Client: How does a nanobody grip a site that is part charged helix and part strand? The helix offers mostly acidic side chains and an arginine, while the strand has backbone groups available for hydrogen bonding.

Consultant: That is the problem on this face of PurS, a subunit of phosphoribosylformylglycinamidine synthase from an unclassified Synechococcus. All the structures and binding effects we discuss are computed, and none is measured.

Client: The target sequence is: MPRYQARVLVNLRSSVLDPAGEATRSAAFRLGVDGVSKLRIGKAVELELEAPDEDEARRRLELLSDRLLANPVIENWTLELQQA

The starting nanobody is: EVQLLESGGGLVQPGGSLRLSCAASGRTFSFLPMAWFRQAPGKERELVSEITSGGKTKYADSVKGRFTISRDNSKNTLYLQMNSLKPEDTAVYYCNAKRSASGGYIDYWGQGTLVTVSS

In silico complex, binder last:
């Protein structure tokens, strides 16, 4: 059965406050890095799966992203998918 | 971000051939299903052909047997080989990439390349 590599990038929706991002921006300023106007932190979820074809792999990864990897209330995701 | 740039359009006689190219920017080309669309004057944009990231292809009935879609991930380039061209194939041809995302797909479009088939 074909094996696929995937990366799901999960970020807070732009309307949601990002306290970790704001804390990091403040720390960057104190470190002497000024000029950072926006800083937002997300996660990258990397995984492999077996599926009969790319269409089915994509369908399963979309389900996983919507139901488990991202909180649909506050987060968005995007998918990168290729056959291993 | 993905940027797409089509080339290879032009004027060709009926029965002739052209090869369209779509250069993609960025390292994500190989992860995305890609497609060619076309839009004739006064008509809606229609799907011509699509190809998965792994190379599986589909074609509109009107172009089957005449057009071949392919991709070269080492060059970040999508191709459309168009043979046995007909006046009905006259259109602006657009390269498309789709990325799966929350809420659906993100579509990326090129600016288009004109193909004119006439005597």
């Amino acid at each position: 059965m074909p094996r696929y590599q995937a990366r799901v990038l999960v970020n807070l929706r732009s309307s949601v406050l990002d306290p970790a991002g704001e804390a990091t921006r403040s720390a960057a300023f104190r470190l002497g890095v000024d000029g950072v106007s926006k800083l937002r932190i997300g996660k990258a979820v990397e995984l492999e799966l077996e599926a009969p074809d790319e269409d089915e792999a994509r369908r399963r990864l979309e389900l996983l992203s919507d139901r488990l990897l991202a909180n649909p209330v506050i987060e968005n995701w995007t998918l990168e998918l290729q056959q291993a | 971000e993905v940027q797409l740039l089509e080339s290879g359009g032009g004027l060709v006689q009926p029965g002739g051939s052209l090869r369209l190219s779509c250069a993609a920017s960025g390292r994500t080309f190989s992860f995305l299903p890609m497609a060619w669309f076309r839009q004739a004057p006064g008509k809606e944009r229609e799907l011509v052909s699509e190809i998965t990231s792994g190379g599986k292809t589909k074609y509109a009935d009107s172009v089957k047997g005449r057009f071949t879609i392919s991709r070269d991930n080492s060059k970040n380039t999508l191709y459309l080989q168009m043979n046995s061209l007909k006046p009905e194939d006259t259109a602006v041809y657009y390269c498309n990439a789709k990325r799966s995302a929350s809420g659906g797909y993100i579509d990326y479009w090129g600016q288009g390349t004109l193909v004119t088939v006439s005597s």

Consultant: Numbering runs sequentially along each chain, with no antibody scheme. In the starting model, the binder's CDR3 pairs with the target strand around Trp77 and Leu79, CDR2 meets target Glu54 on the helix, and CDR1 touches both helix and strand. Each design is compared with the baseline, the best so far, and every replacement is in the binder.

Client: Take arginine 99 to lysine. This CDR3 arginine rests against target Thr78.

Consultant: The design ranks level with the baseline, which stays. Lysine rests on Thr78 too, so that contact apparently needs no guanidinium group.

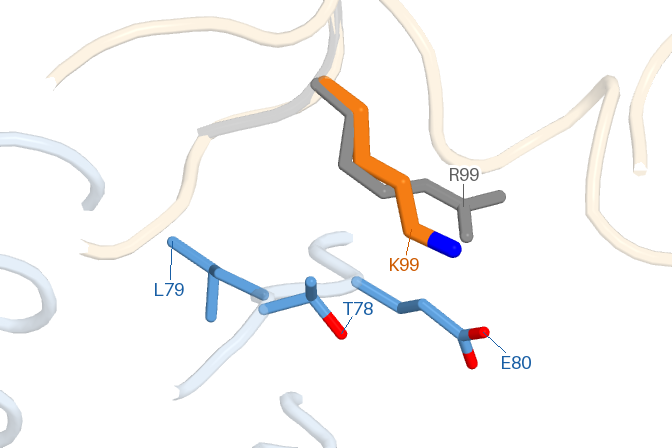
Arginine 99 to lysine near target Thr78, Leu79 and Glu80, with the old side chain gray, the new one orange and target residues blue. The close-ups each come from a single predicted structure, whose polar contacts are dashed; only those that persist from model to model count as bonds in the text.

Client: What about serine 102 to proline? This CDR3 serine hydrogen-bonds to target Asn76 and pairs backbone to backbone with target Trp77.

Consultant: Predicted binding is far weaker, and the model finds no reliable arrangement of the complex. Proline lacks both a hydroxyl and a backbone NH, so it probably disrupts the strand pairing.

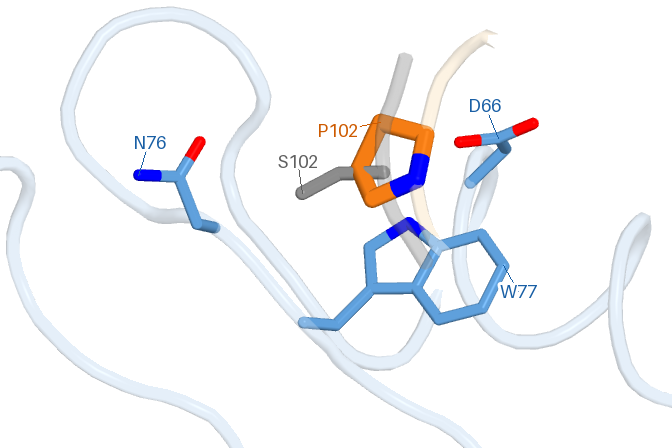
Serine 102 to proline, with target Asp66, Asn76 and Trp77.

Client: And serine 100 to arginine? Also in CDR3, this serine hydrogen-bonds to target Arg58 and Glu62, touches Trp77 and pairs with the Leu79 backbone.

Consultant: It ranks far lower, with no dependable placement of the binder. A long, positive side chain may be crowded here or repelled by target Arg58.

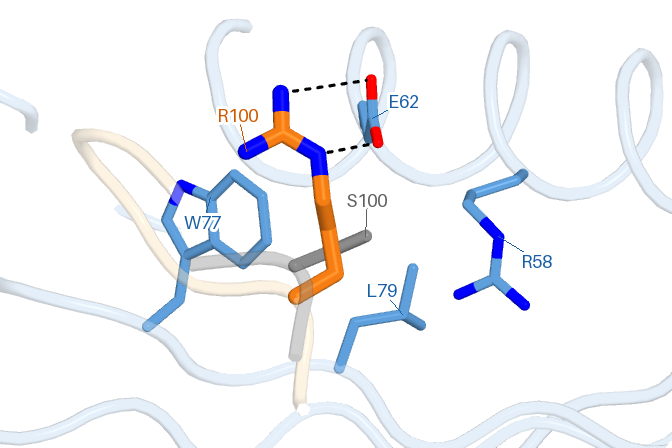
Serine 100 to arginine, with target Arg58, Glu62, Trp77 and Leu79.

Client: Suppose that same serine 100 goes to leucine.

Consultant: Predicted binding is essentially unchanged, so serine stays. Leucine gives up the side-chain hydrogen bonds but lies against target Arg58, Glu62, Trp77 and Leu79 and keeps the backbone pairing. Packing seems to compensate, so the position can take some bulk.

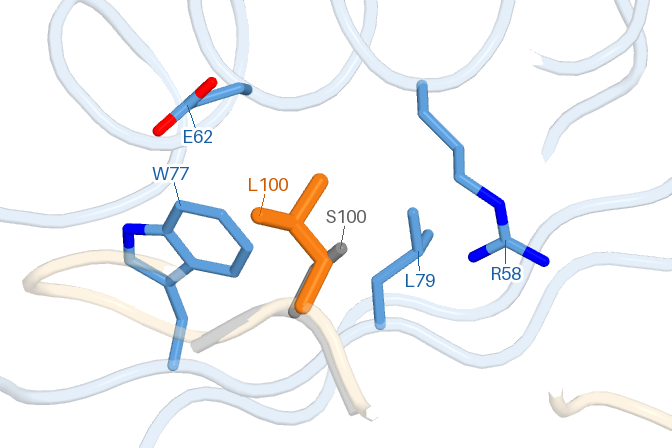
Serine 100 to leucine amid target Arg58, Glu62, Trp77 and Leu79.

Client: How about threonine 52 to asparagine with lysine 56 to arginine, both in CDR2? The threonine only grazes target Glu54 and Asp55, and the lysine grazes Asp55.

Consultant: The pair ranks higher and becomes the baseline. Binder Asn52 settles against target Glu54 and binder Arg56 forms a salt bridge with target Asp53, though binder Phe31 loses touch with target Leu81. Closer engagement of the acidic patch plausibly helps, but neither replacement can be credited alone.

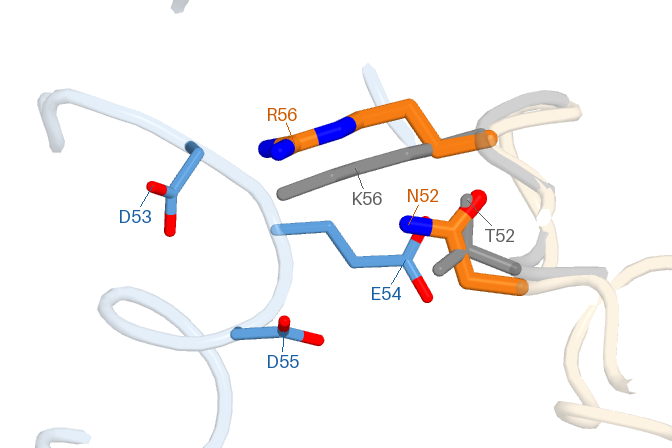
Threonine 52 to asparagine and lysine 56 to arginine, with target Asp53, Glu54 and Asp55.

Client: In CDR3, alanine 101 sits against target Thr78. What does alanine 101 to isoleucine do?

Consultant: Predicted binding becomes much weaker, and the binding mode is uncertain. With its neighbours paired to the target strand, this position may have little room for a branched side chain.

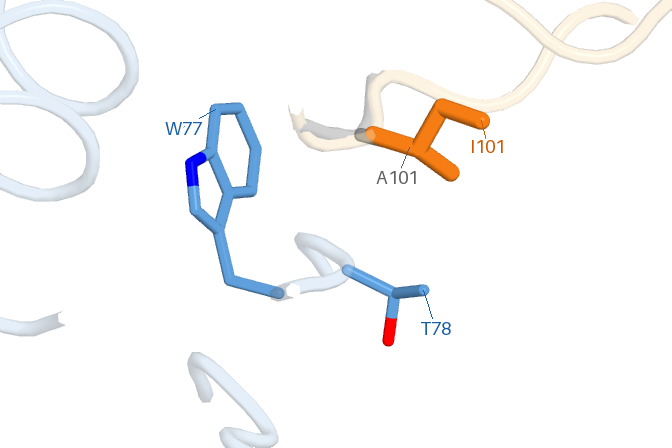
Alanine 101 to isoleucine, with target Trp77 and Thr78.

Client: Consider asparagine 52 to tyrosine, where the asparagine leans on target Glu54.

Consultant: That ranks lower. Tyrosine still leans on Glu54, and binder Ser53 gains a hydrogen bond to the target Leu81 backbone. These contacts do not explain the drop.

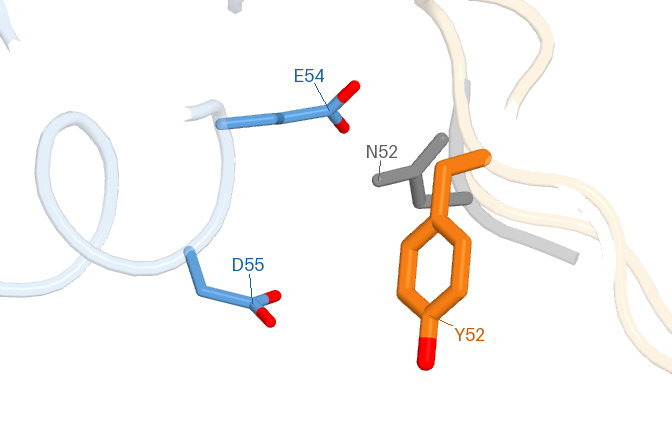
Asparagine 52 to tyrosine, with target Glu54 and Asp55.

Client: What of serine 102 to histidine, at the contact with target Asn76 and Trp77?

Consultant: Predicted binding is weaker. Histidine keeps the backbone pairing, hydrogen-bonds to target Arg13 and touches Pro72, while binder Arg56 gains a salt bridge to target Asp55. However, serine's hydrogen bond to Asn76 and its additional one to the Trp77 backbone disappear, and those may be worth more.

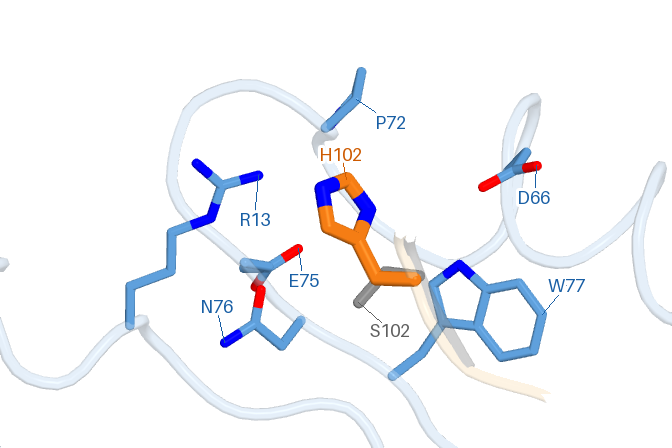
Serine 102 to histidine, with target Arg13, Pro72, Asn76 and Trp77.

Client: In CDR1, phenylalanine 31 lies on target Glu80 and Gln82. How does phenylalanine 31 to isoleucine fare?

Consultant: It ranks below the baseline. Isoleucine only brushes target Arg58 and Leu81. Binder Phe29 and Ser30 now meet target Glu80, and Phe29 also reaches target Arg7, but they seem a poor substitute for the flat ring at 31.

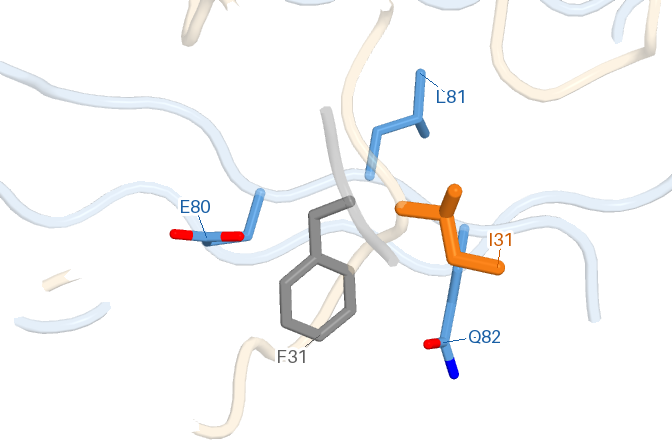
Phenylalanine 31 to isoleucine, with target Glu80, Leu81 and Gln82.

Client: And asparagine 52 to histidine, again beside target Glu54?

Consultant: Weaker predicted binding results. As with tyrosine, the Glu54 contact persists and binder Ser53 bonds to the target Leu81 backbone. Both rings may shift the loop unfavorably, though the contacts leave the cause open.

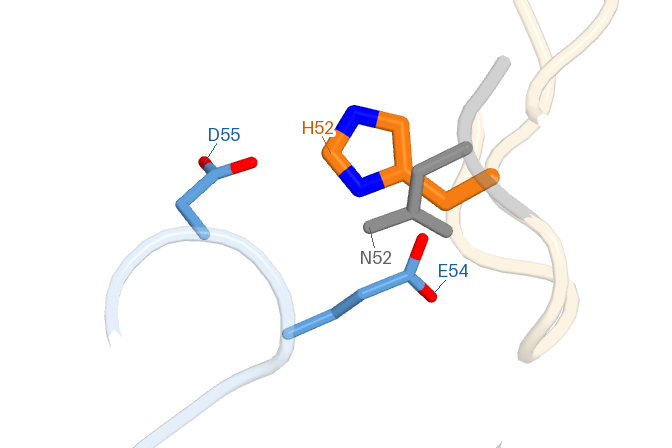
Asparagine 52 to histidine beside target Glu54 and Asp55.

Client: What happens with alanine 101 to valine, against target Thr78?

Consultant: The design ranks lower, though less drastically than with isoleucine. Valine still touches Thr78, but binder Arg99 no longer does. The penalty grows with size, which suggests a tight space.

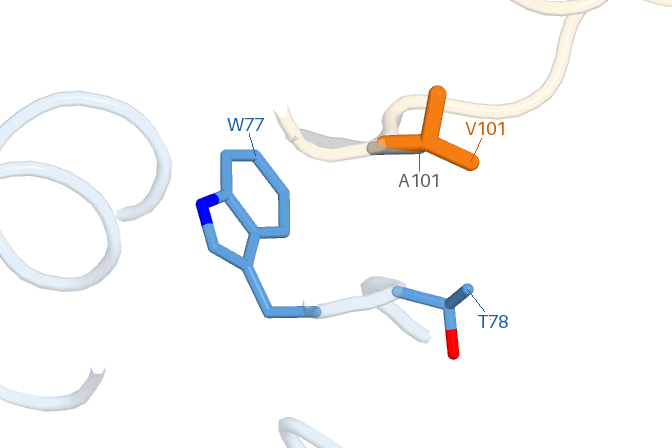
Alanine 101 to valine, with target Trp77 and Thr78.

Client: Take serine 100 to glutamate, where the serine bonds to target Arg58 and Glu62.

Consultant: Predicted binding is far weaker, and no trustworthy complex emerges. Glutamate could be repelled by Glu62. Since arginine also fares badly and leucine is tolerated, this spot between opposite charges appears to prefer a neutral residue.

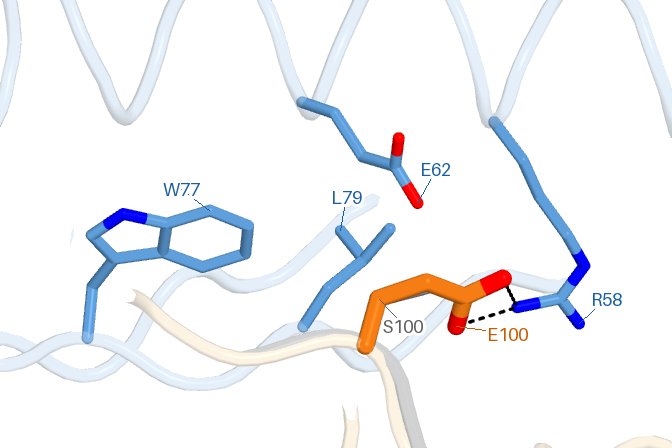
Serine 100 to glutamate, with target Arg58, Glu62, Trp77 and Leu79.

Client: Proline 33 in CDR1 rests on target Arg58. What about proline 33 to isoleucine?

Consultant: This ranks higher and is carried forward. Isoleucine keeps the Arg58 contact, while target Asp55 gains a hydrogen bond from binder Asn52 and a salt bridge from binder Arg56. Isoleucine may suit the hydrocarbon part of the arginine and let CDR2 seat better.

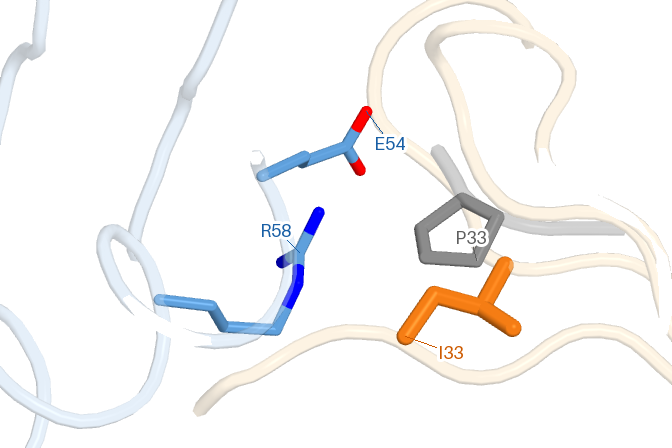
Proline 33 to isoleucine, with target Glu54 and Arg58.

Client: And serine 30 to threonine? That CDR1 serine has no persistent contact with the target.

Consultant: The ranking holds about steady, and the baseline stands. Threonine just skims target Leu81 and Gln82, probably too lightly to matter.

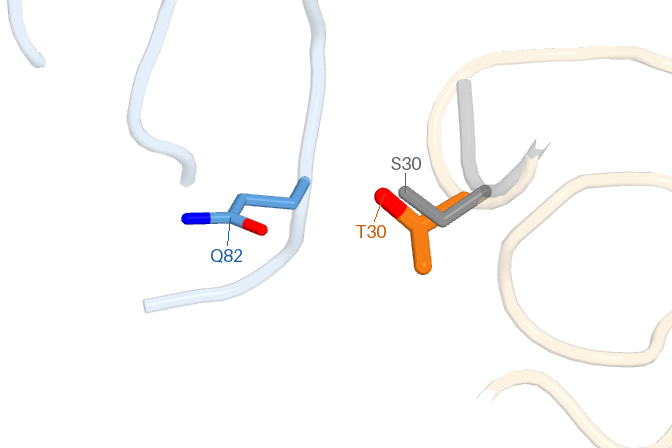
Serine 30 to threonine near target Gln82.

Client: Suppose we combine isoleucine 33 to tryptophan with alanine 101 to valine. The old residues touch target Arg58 and Thr78, respectively.

Consultant: Together they rank far lower, and the model cannot place the binder with confidence. Valine alone already hurt an earlier baseline. Tryptophan may add crowding, but its share cannot be separated.

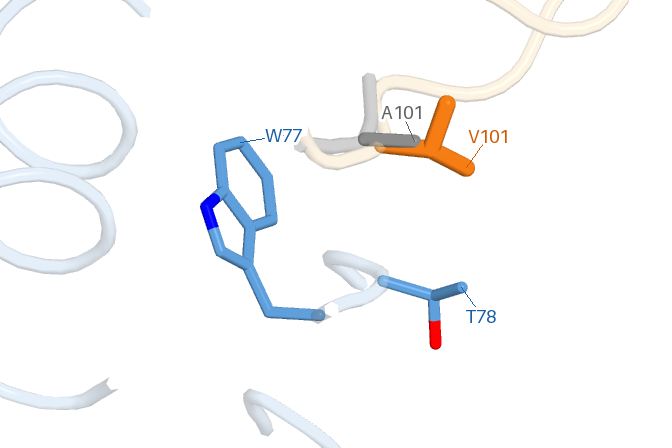
Alanine 101 to valine, one of the paired replacements, with target Trp77 and Thr78.

Client: What about arginine 99 to glutamine, where the arginine lies against target Thr78?

Consultant: Predicted binding is stronger, making this the baseline. Glutamine hydrogen-bonds to the target Leu79 backbone. Lysine only reproduced arginine's packing, so the gain likely comes from a shorter, neutral amide adding a bond to the strand.

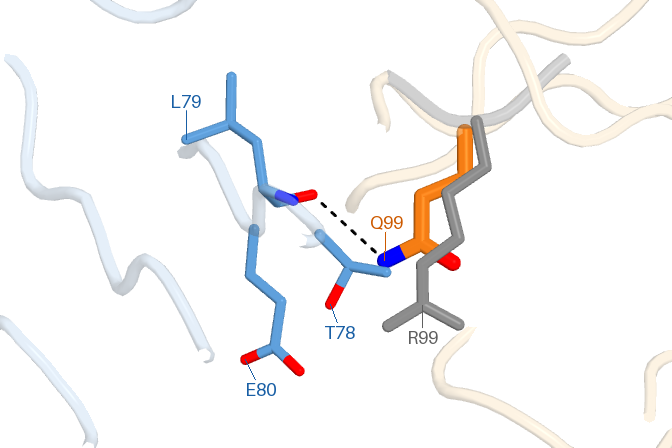
Arginine 99 to glutamine, with target Thr78, Leu79 and Glu80.

Client: How does tyrosine 105 to serine do? This CDR3 tyrosine lightly touches target Arg58 and Glu62.

Consultant: It ranks about the same, so tyrosine stays. Serine makes no lasting target contact, which suggests the ring contributes little in this baseline.

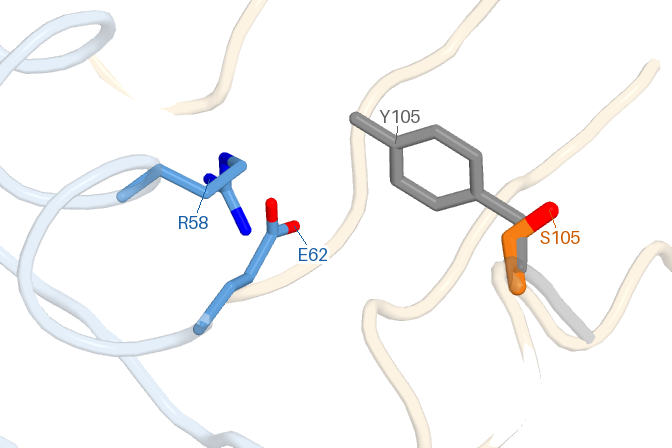
Tyrosine 105 to serine, with target Arg58 and Glu62.

Client: And phenylalanine 31 to asparagine with serine 100 to alanine? The ring covers target Glu80, and the serine bonds to target Arg58, Glu62 and the Leu79 backbone.

Consultant: Predicted binding is much weaker. Binder Asn31 still touches Glu80, and binder Ala100 keeps the backbone pairing but cannot make the side-chain bonds. Binder Tyr105 now meets target Arg58 and bonds to Glu62, yet the hydrogen bonds from binder Asn52 to target Asp55 and from binder Gln99 to target Leu79 vanish. Losing both ring and hydroxyl may loosen the whole interface, though the blame cannot be divided.

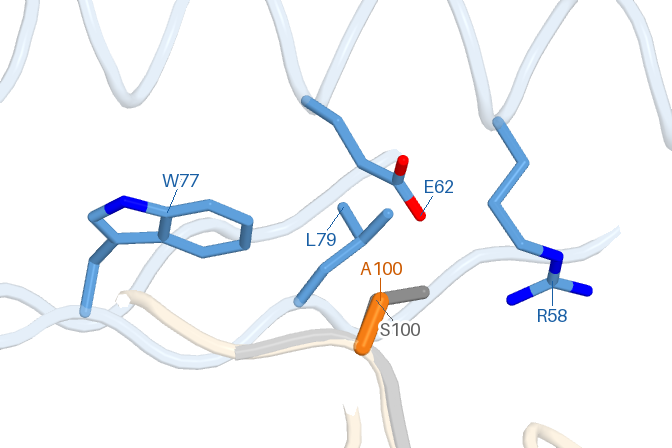
Serine 100 to alanine, one of the paired replacements, with target Arg58, Glu62, Trp77 and Leu79.

Client: Which design comes out best overall?

Consultant: The one carrying proline 33 to isoleucine, threonine 52 to asparagine, lysine 56 to arginine and arginine 99 to glutamine. It ranks far above the start, and its interface is modelled with confidence.

Its sequence is: EVQLLESGGGLVQPGGSLRLSCAASGRTFSFLIMAWFRQAPGKERELVSEINSGGRTKYADSVKGRFTISRDNSKNTLYLQMNSLKPEDTAVYYCNAKQSASGGYIDYWGQGTLVTVSS

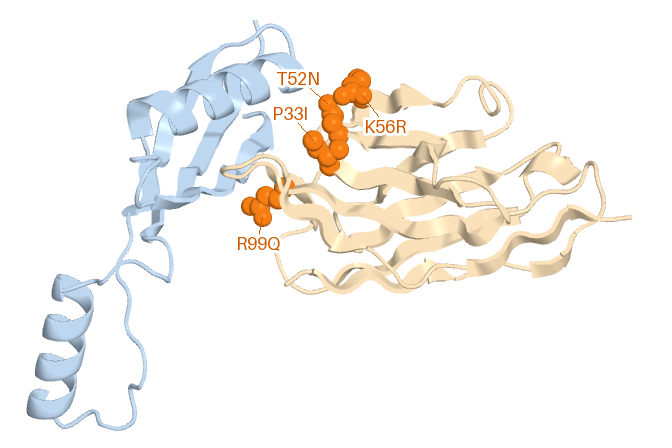
The whole final complex, with the target pale blue, the binder pale orange and side chains that differ from the start as orange spheres.

Client: So what does this target want from a binder?

Consultant: The predictions favor a CDR3 paired closely with the target strand at Trp77 and Leu79. On the binder, that means a glutamine amide at 99, a neutral serine or leucine at 100, a small alanine at 101 and a serine hydroxyl at 102 for target Asn76.

In CDR1 they favor an aromatic ring at 31 over target Glu80 and an aliphatic isoleucine at 33 against target Arg58. In CDR2, the favored combination is Asn52 and Arg56 engaging target Asp55, while binder Ser53 and Gly54 hydrogen-bond to target Glu54. Binder positions 30 and 105 look more forgiving. The predictions argue against charge at 100, branched bulk at 101, proline or histidine at 102, aromatic rings at 52 and giving up the ring at 31.